The starting design is a 92-residue helical minibinder that sets its first two helices against the large ribosomal subunit protein uL23 of Streptococcus pneumoniae serotype 4. All structures and changes in binding described here are computational predictions, and none has been checked by experiment.

Target sequence: MNLYDVIKKPVITESSMAQLEAGKYVFEVDTRAHKLLIKQAVEAAFEGVKVANVNTINVKPKAKRVGRYTGFTNKTKKAIITLTADSKAIELFAAEAE

Starting binder sequence: SRLMRFRQRVFRAIRRIFRVARRVIDRNGPEGEEEALKAIVDAIYEVREARSKREIMRIMRRLFRELRRLLPDEELDRFLDRVERELERAAQ

Modelled complex:
């Protein structure tokens, strides 16, 4: 798997903001990615960032109904990223080139 | 400490602001959503690093101005006024 395909998007929710308050970052990641691959992907995507820890959460598909259809939401995976003390901060919305 | 307790109160207020902002965006459409989310996230980052209640209040007043500009809405405006008064009392 290409290292740059691992991280899909930052997760911005009330819950993830509680993590950000503690200096932790939440991303949606490829469901096949394990913790070591996620660490490598984050360090590759953000210059100067050093990852101390990765926790993963598998988000279960949820049952849904649309009219007479019954199905499930897609399975997703979230990663909670803790940085080392000497790491640069991750800038979630400043990815635009200057 | 008193600063730490105030900071935690402010974090809770920011989460309440997000909830109202989310509702307003869902009701009124996505105009300004990304910039509003960025402003909220930036405020969390700055409040985490702030060294005084005065600095935190400055950050919050800036956030309120930005959200009013980005998400003009009567419900949000009244909510932000209420939060500001609550935080001003708590900062004393």
């Amino acid at each position: 798997m290409n290292l740059y395909d691992v991280i899909k998007k930052p997760v911005i929710t009330e819950s993830s903001m509680a993590q950000l308050e503690a200096g932790k970052y939440v991303f949606e990641v490829d469901t096949r990615a394990h913790k070591l691959l996620i660490k490598q992907a984050v360090e590759a995507a953000f210059e100067g960032v050093k990852v101390a820890n990765v926790n993963t959460i598998n988000v279960k598909p949820k049952a849904k109904r649309v009219g007479r259809y019954t199905g499930f939401t897609n399975k997703t995976k979230k990663a909670i990223i803790t940085l080392t003390a000497d790491s640069k901060a991750i800038e979630l919305f400043a990815a635009e080139a200057e | 400490s008193r600063l730490m307790r105030f900071r935690q109160r402010v974090f809770r207020a920011i989460r309440r602001i997000f909830r109202v902002a989310r509702r307003v965006i869902d009701r009124n459409g996505p105009e300004g959503e990304e910039e509003a989310l960025k402003a909220i996230v930036d405020a969390i980052y700055e409040v985490r690093e702030a060294r005084s209640k005065r600095e935190i209040m400055r950050i919050m007043r800036r956030l309120f101005r930005e959200l009013r500009r980005l998400l003009p809405d009567e419900e949000l405006d009244r909510f932000l006024d209420r939060v500001e008064r609550e935080l001003e009392r708590a900062a004393q």

On binder helix 1, F18 lies against target I12, T13, E14 and M17, while F11 rests on target E21. Binder R15 and R19 form salt bridges with target E21 and E14, respectively.

On helix 2, binder V41 and I44 cover a largely nonpolar patch that includes target I12, M17 and L20. Binder E34, K38 and V41 meet F93 in a loop near the target's C-terminus, and binder D42 sits near the similarly charged target E91. Farther along, binder Y45 touches target A89, and binder R48 hydrogen-bonds to the backbone of target L20.

Each design is built on the best one so far, the incumbent, and compared with it. Substitutions, always in the binder, carry forward only when their design becomes the incumbent.

## Design 1: E34->R + K38->S

E34->R + K38->S leaves computed binding about where it was. Both original helix 2 side chains lean on target F93. The small serine keeps that contact, while the arginine only grazes target F93 and E96. Elsewhere, binder V41 loses touch with target F93, and binder R48 gives up its hydrogen bond to target L20. These losses seem affordable, but the pair offers no advantage and is set aside.

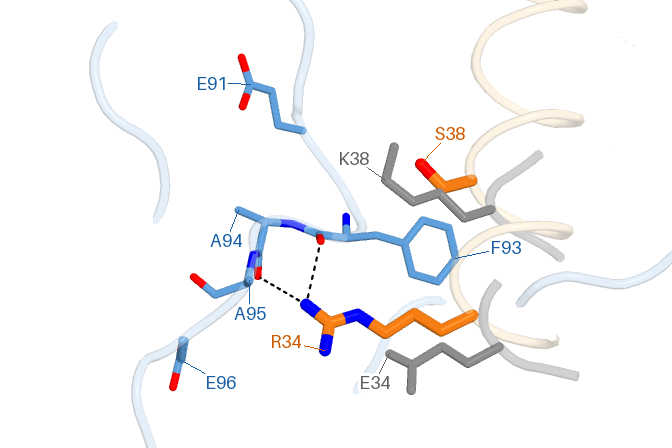
E34->R + K38->S near target E91, F93, A94, A95 and E96, with old side chains in gray, new ones in orange and target residues in blue. Each close-up shows one of several predicted models, with close polar atoms joined by dashes; a bond that most other predictions lack is treated as absent in the text.

## Design 2: R19->V

The calculation is largely indifferent to R19->V. Valine cannot form the arginine's salt bridge with target E14 and hardly reaches that residue. Over on helix 2, binder Y45 picks up a contact with target Y25 and a hydrogen bond to the backbone of target I90. Either the salt bridge contributes little or these gains make up for it.

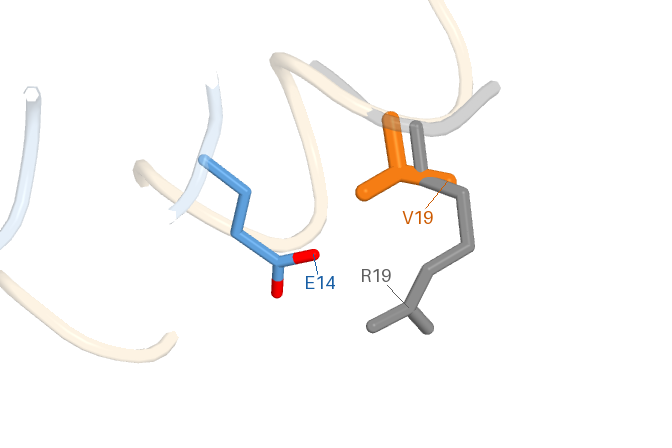
R19->V beside target E14.

## Design 3: F18->R

F18->R is predicted to bind far more weakly. The phenylalanine ring lies across target I12, T13, E14 and M17, and with arginine in its place the binder can no longer be placed reliably on the target. A flexible, charged side chain is probably a poor substitute for a flat ring against the nonpolar surfaces of isoleucine and methionine.

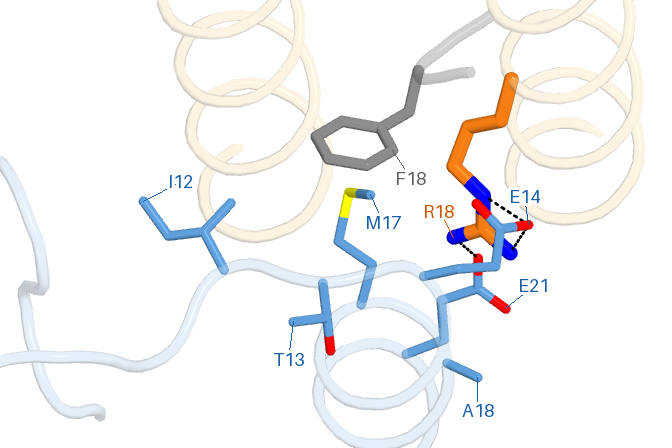
F18->R with target I12, T13, E14, M17, A18 and E21.

## Design 4: F18->Y + K38->Q

With F18->Y + K38->Q, predicted binding is essentially unchanged. Tyrosine keeps a ring against target T13, E14 and M17 and hydrogen-bonds to the backbone of target I12. The glutamine retains lysine's contact with target F93, reaches target E91 and bonds to the backbone of target L92 and F93.

The new hydrogen bonds bring no net benefit, perhaps because polar groups must give up bonds to water in order to make them. The starting design remains the incumbent.

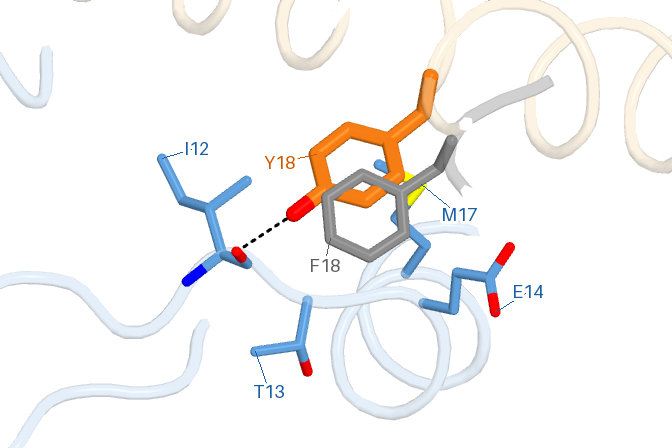
F18->Y against target I12, T13, E14 and M17.

## Design 5: F11->L

Computed binding drops sharply with F11->L. The original ring on helix 1 rests on target E21, whereas the leucine variant has no dependable bound arrangement to inspect. Leucine is hydrophobic too, so greasiness alone seems insufficient here. A flat ring may lie along the glutamate side chain in a way that a branched group cannot.

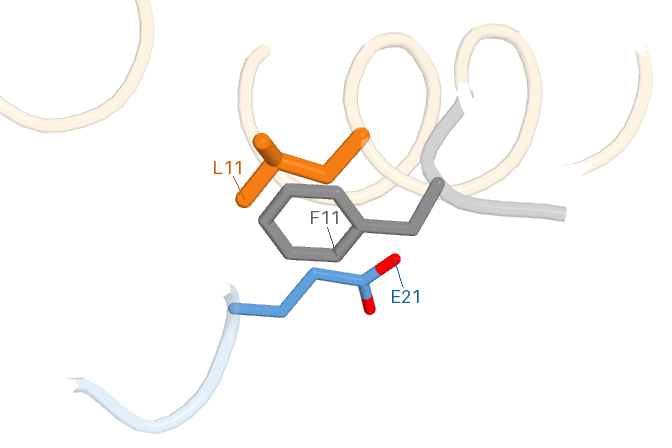
F11->L next to target E21.

## Design 6: F18->W + Y45->L

F18->W + Y45->L is neither favored nor disfavored by the calculation. Tryptophan covers target T13, E14 and M17 as phenylalanine does, though it loses target I12. On helix 2, the leucine meets target L20 where tyrosine met target A89. Binder position 18 appears to have room for a larger ring, although opposing effects could cancel within the pair. Neither substitution is kept from this design.

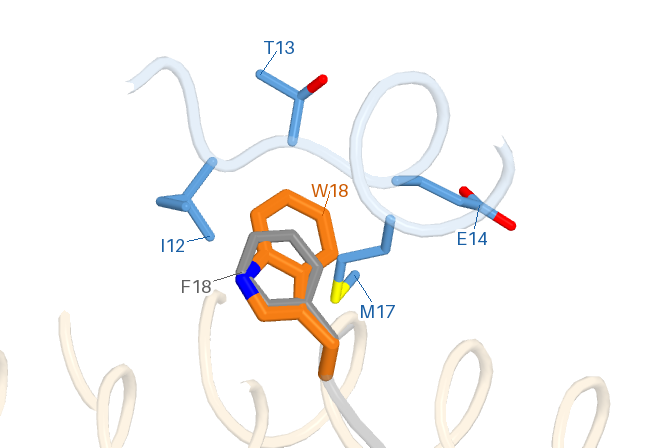
F18->W with target I12, T13, E14 and M17.

## Design 7: V41->Q

V41->Q makes a much poorer predicted binder. Valine sits among target I12, L20 and F93, all of them nonpolar, and the glutamine variant yields no convincing model of the complex. The likely problem is that an amide in this setting would shed its water without finding good hydrogen-bond partners in return.

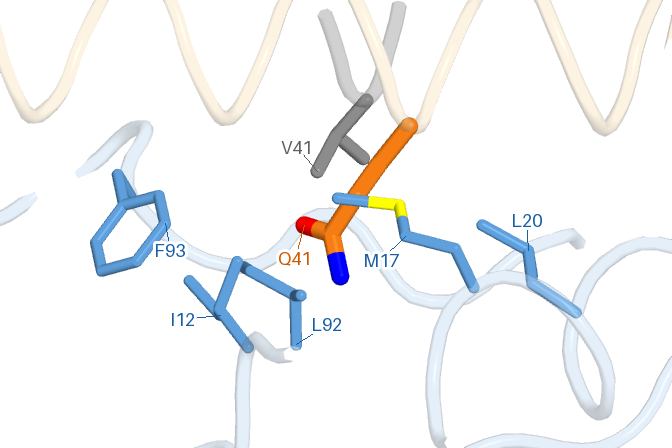
V41->Q among target I12, M17, L20, L92 and F93.

## Design 8: R15->K

R15->K is predicted to bind more weakly. Arginine lies against target E14 and forms a salt bridge with target E21, but lysine only brushes those residues and target M17. Binder V41 also loses its contact with target F93. Since the positive charge is preserved, the result suggests that arginine's reach and broad guanidinium group matter as well.

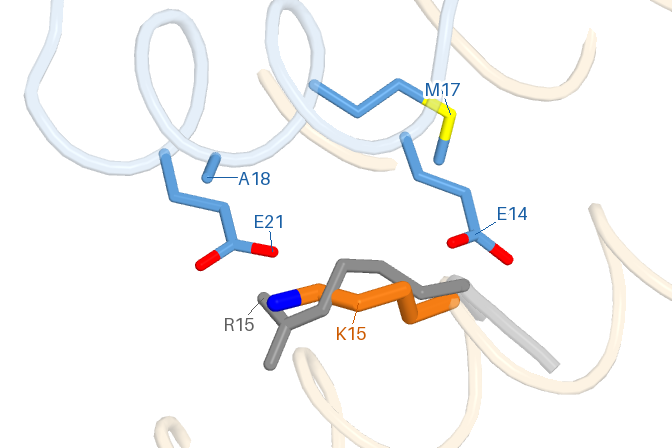
R15->K facing target E14, M17, A18 and E21.

## Design 9: L37->W + V41->M

Predicted binding holds roughly steady with L37->W + V41->M. Binder L37 only skims target I12 and F93, while the tryptophan settles against target I12. One helical turn along, methionine keeps valine's contact with target L20 but exchanges target I12 and F93 for L92. This patch seems able to accommodate larger nonpolar side chains without rewarding them, and the incumbent stays.

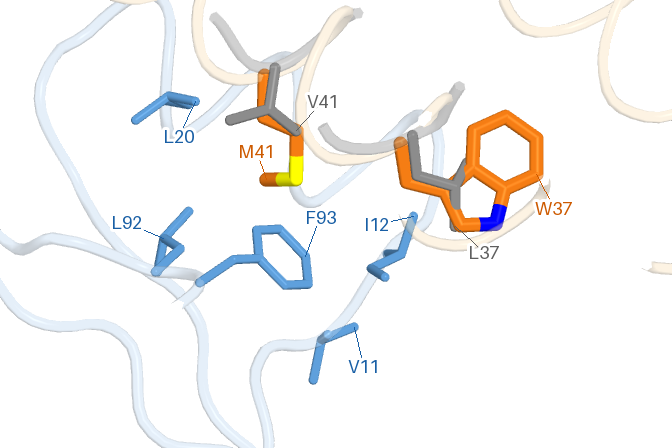
L37->W + V41->M with target V11, I12, L20, L92 and F93.

## Design 10: F11->L + F18->D

The calculation strongly disfavors F11->L + F18->D. Helix 1 loses both the ring on target E21 and the ring spanning target I12, T13, E14 and M17, and no reliable placement emerges. Aspartate would plausibly be repelled by target E14. However, F11->L is already very damaging alone, so the aspartate's share cannot be separated out.

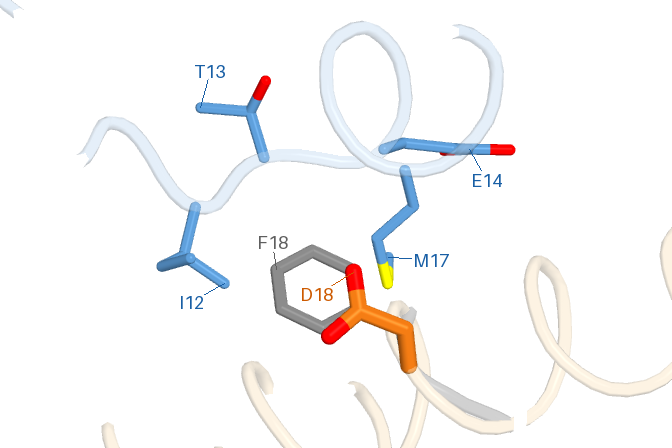
F18->D, with the variant overlaid on the incumbent's pose, near target I12, T13, E14 and M17.

## Design 11: R15->H

Computed binding goes down with R15->H. Histidine fits against target E14, M17, A18 and E21, a wider footprint than arginine's, but the salt bridge to target E21 becomes a hydrogen bond. Histidine is mostly uncharged near neutral pH, and the added contact apparently fails to replace a well-placed positive charge beside these glutamates.

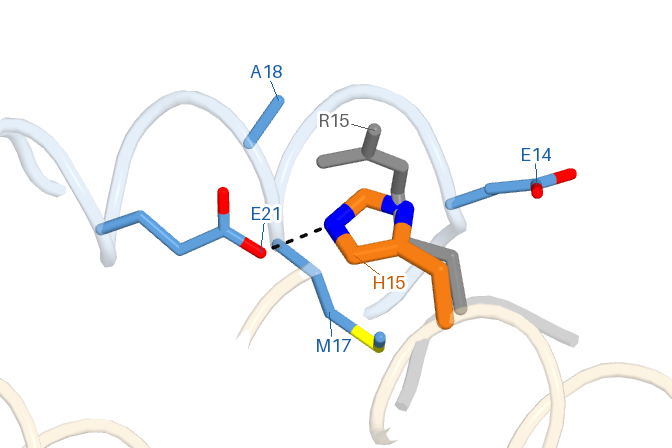
R15->H alongside target E14, M17, A18 and E21.

## Design 12: F11->I + R15->E

F11->I + R15->E is a far poorer predicted binder than the incumbent. Both original residues engage target E21, and without them the binder's position is uncertain. Isoleucine removes the ring, while glutamate would present a negative charge to target E14 and E21. Either change could be responsible, and neither is tested alone.

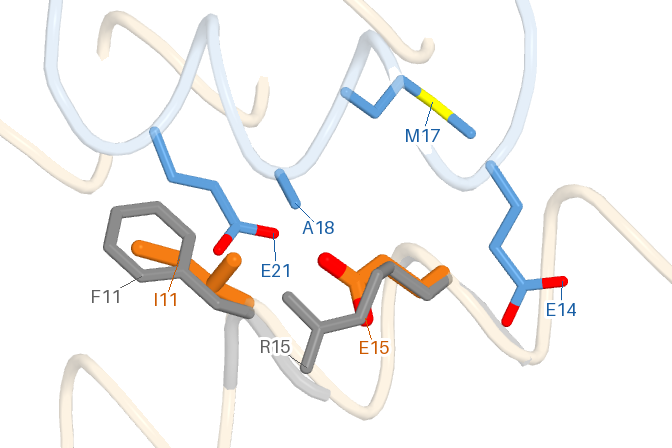
F11->I + R15->E, superimposed on the incumbent's pose, with target E14, M17, A18 and E21.

## Design 13: R15->Y

R15->Y sends computed binding down steeply. Tyrosine cannot reproduce the salt bridge to target E21, and the modelled complex is too uncertain to show what it does instead. The penalty is larger than with lysine or histidine, possibly because tyrosine combines a loss of charge with a bulky, rigid shape.

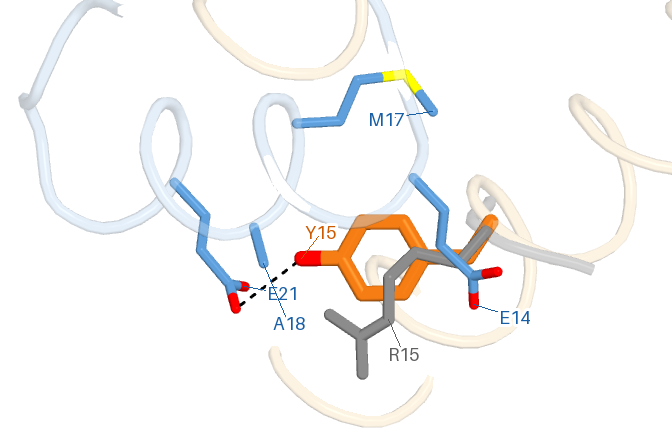
R15->Y near target E14, M17, A18 and E21.

## Design 14: L37->G

L37->G is heavily disfavored by the calculation. The leucine makes only glancing contact with target I12 and F93, yet the glycine variant finds no well-defined seat on the target. Direct contacts do not explain so large an effect. Glycine may destabilize helix 2 or leave a gap beside the nonpolar patch.

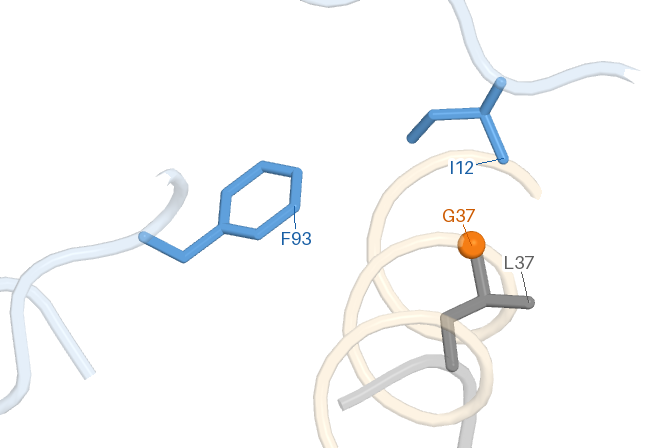
L37->G beside target I12 and F93.

## Design 15: F11->H

F11->H is predicted to bind more tightly and becomes the incumbent. Histidine rests on target E21 just as phenylalanine does. Elsewhere, binder I40 gains a contact with target M17, and binder R48 touches target A22 while moving its backbone hydrogen bond from target L20 to E21.

Unlike leucine, histidine preserves a flat ring, and its polarity may suit a glutamate neighbor better than phenylalanine's hydrocarbon ring. The adjustments on helix 2 could also contribute.

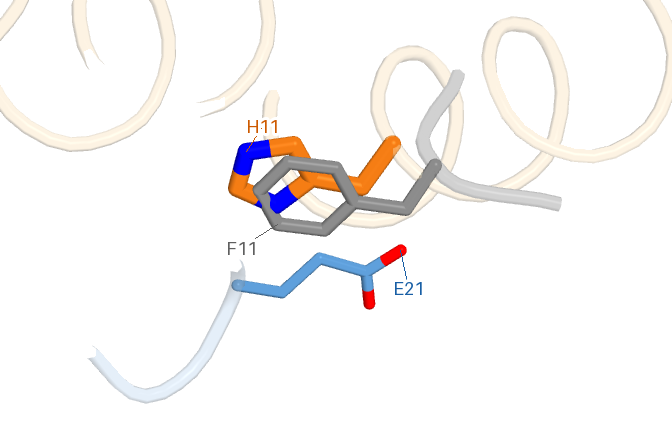
F11->H against target E21.

## Design 16: V10->T + E34->R

Computed binding goes up with V10->T + E34->R, and both substitutions join H11 in the incumbent. Neither valine nor threonine at binder position 10 makes lasting contact with the target. The arginine keeps glutamate's contact with target F93 and adds a hydrogen bond to the backbone of target A94.

A positive side chain may suit the target's acidic tail. Still, E34->R brings no gain alongside K38->S in design 1, and the threonine could act indirectly, so the credit belongs to the pair.

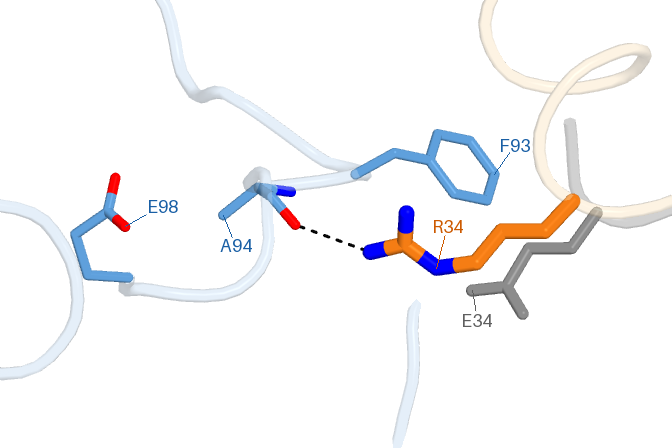
E34->R with target F93, A94 and E98.

## Design 17: K38->D + I40->V

K38->D + I40->V is predicted to bind much more weakly. The new side chains still touch target F93 and M17, respectively, but the binder shifts, and its R48 loses contact with target A22 and G23. Aspartate may be unwelcome near target E91, given that neutral serine and glutamine are tolerated at this position in earlier pairs. The shorter valine could also alter the fit, so the cause remains open.

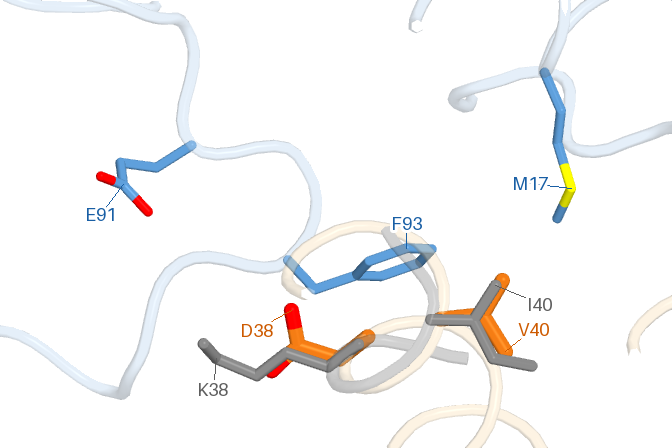
K38->D + I40->V near target M17, E91 and F93.

## Design 18: Y45->L

The calculation favors Y45->L, which carries forward. Where tyrosine touches target A89, leucine nestles against Y25 on a target strand, and binder R48 gains a hydrogen bond to the backbone of target A22. The smaller side chain may let this end of helix 2 sit more snugly. The same substitution gives no net gain with F18->W in design 6, so its value seems to depend on the surrounding sequence.

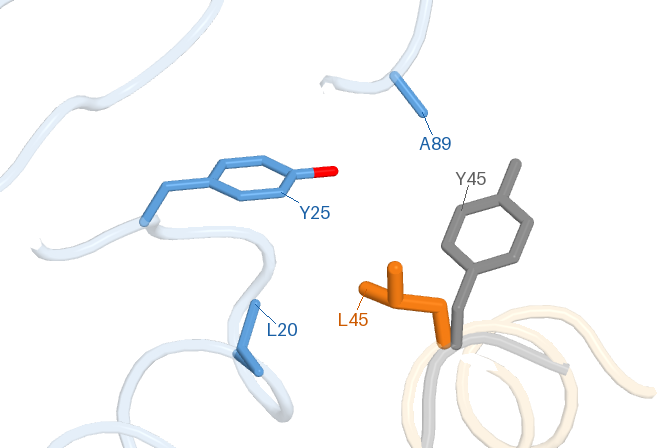
Y45->L among target L20, Y25 and A89.

## Design 19: F64->M

F64->M makes no appreciable difference to predicted binding and is not retained. The position lies on binder helix 3, where neither side chain has a persistent contact with the target. Exchanging one hydrophobic residue for another there presumably leaves the binding face intact.

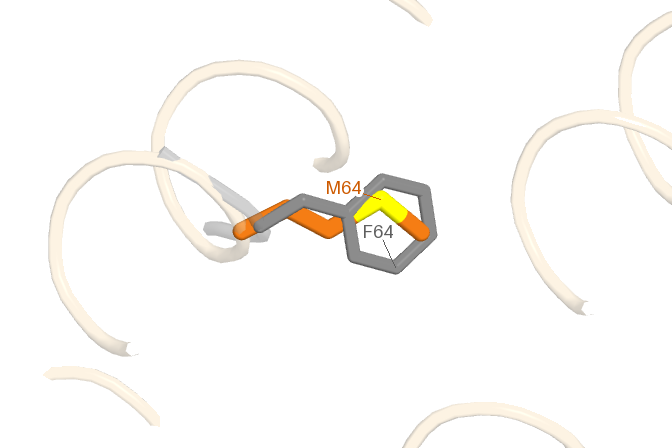
F64->M, with no target residue near enough to show.

## What this target wants from a binder

The best design of the series is design 18, which carries V10->T + F11->H + E34->R + Y45->L. It is a far better predicted binder than the start, and its interface is modelled with confidence.

Final binder sequence: SRLMRFRQRTHRAIRRIFRVARRVIDRNGPEGEREALKAIVDAILEVREARSKREIMRIMRRLFRELRRLLPDEELDRFLDRVERELERAAQ

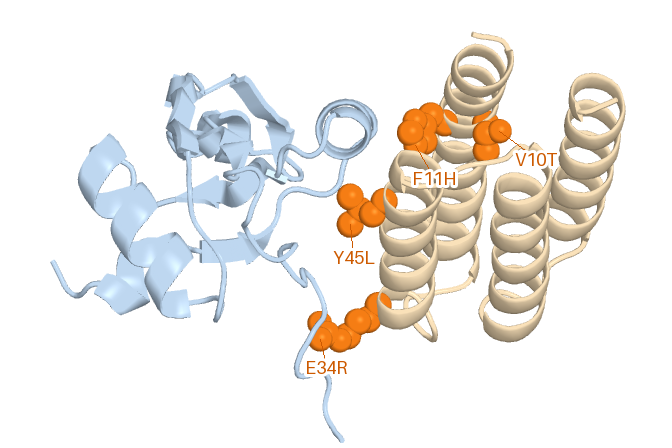
The final complex, with the target in pale blue, the binder in pale orange and side chains that differ from the start as orange spheres.

On binder helix 1, the predictions favor flat rings at positions 11 and 18 with arginine at 15. Histidine is the best of those tried at 11, where it joins the arginine against target E21. Phenylalanine at 18 covers target I12, T13, E14 and M17, and tyrosine and tryptophan are tolerated there in paired substitutions. The salt bridge from binder R19 appears dispensable.

On helix 2, they favor a nonpolar face of L37, I40, V41, I44 and L45 against target I12, M17, L20, Y25 and F93. Binder R34 and R48 flank that face with hydrogen bonds to the target backbone. The case for binder I44 and R48 rests on modelled contacts alone, and the gain with R34 is seen only together with T10.

The predictions argue against leucine at binder position 11, charge at 18, glutamine at 41, glycine at 37 and every tested replacement for R15. They also disfavor aspartate at 38 combined with valine at 40. Overall, they favor a binder that keeps the target's nonpolar patch covered and meets target E21 with a small polar ring and an arginine.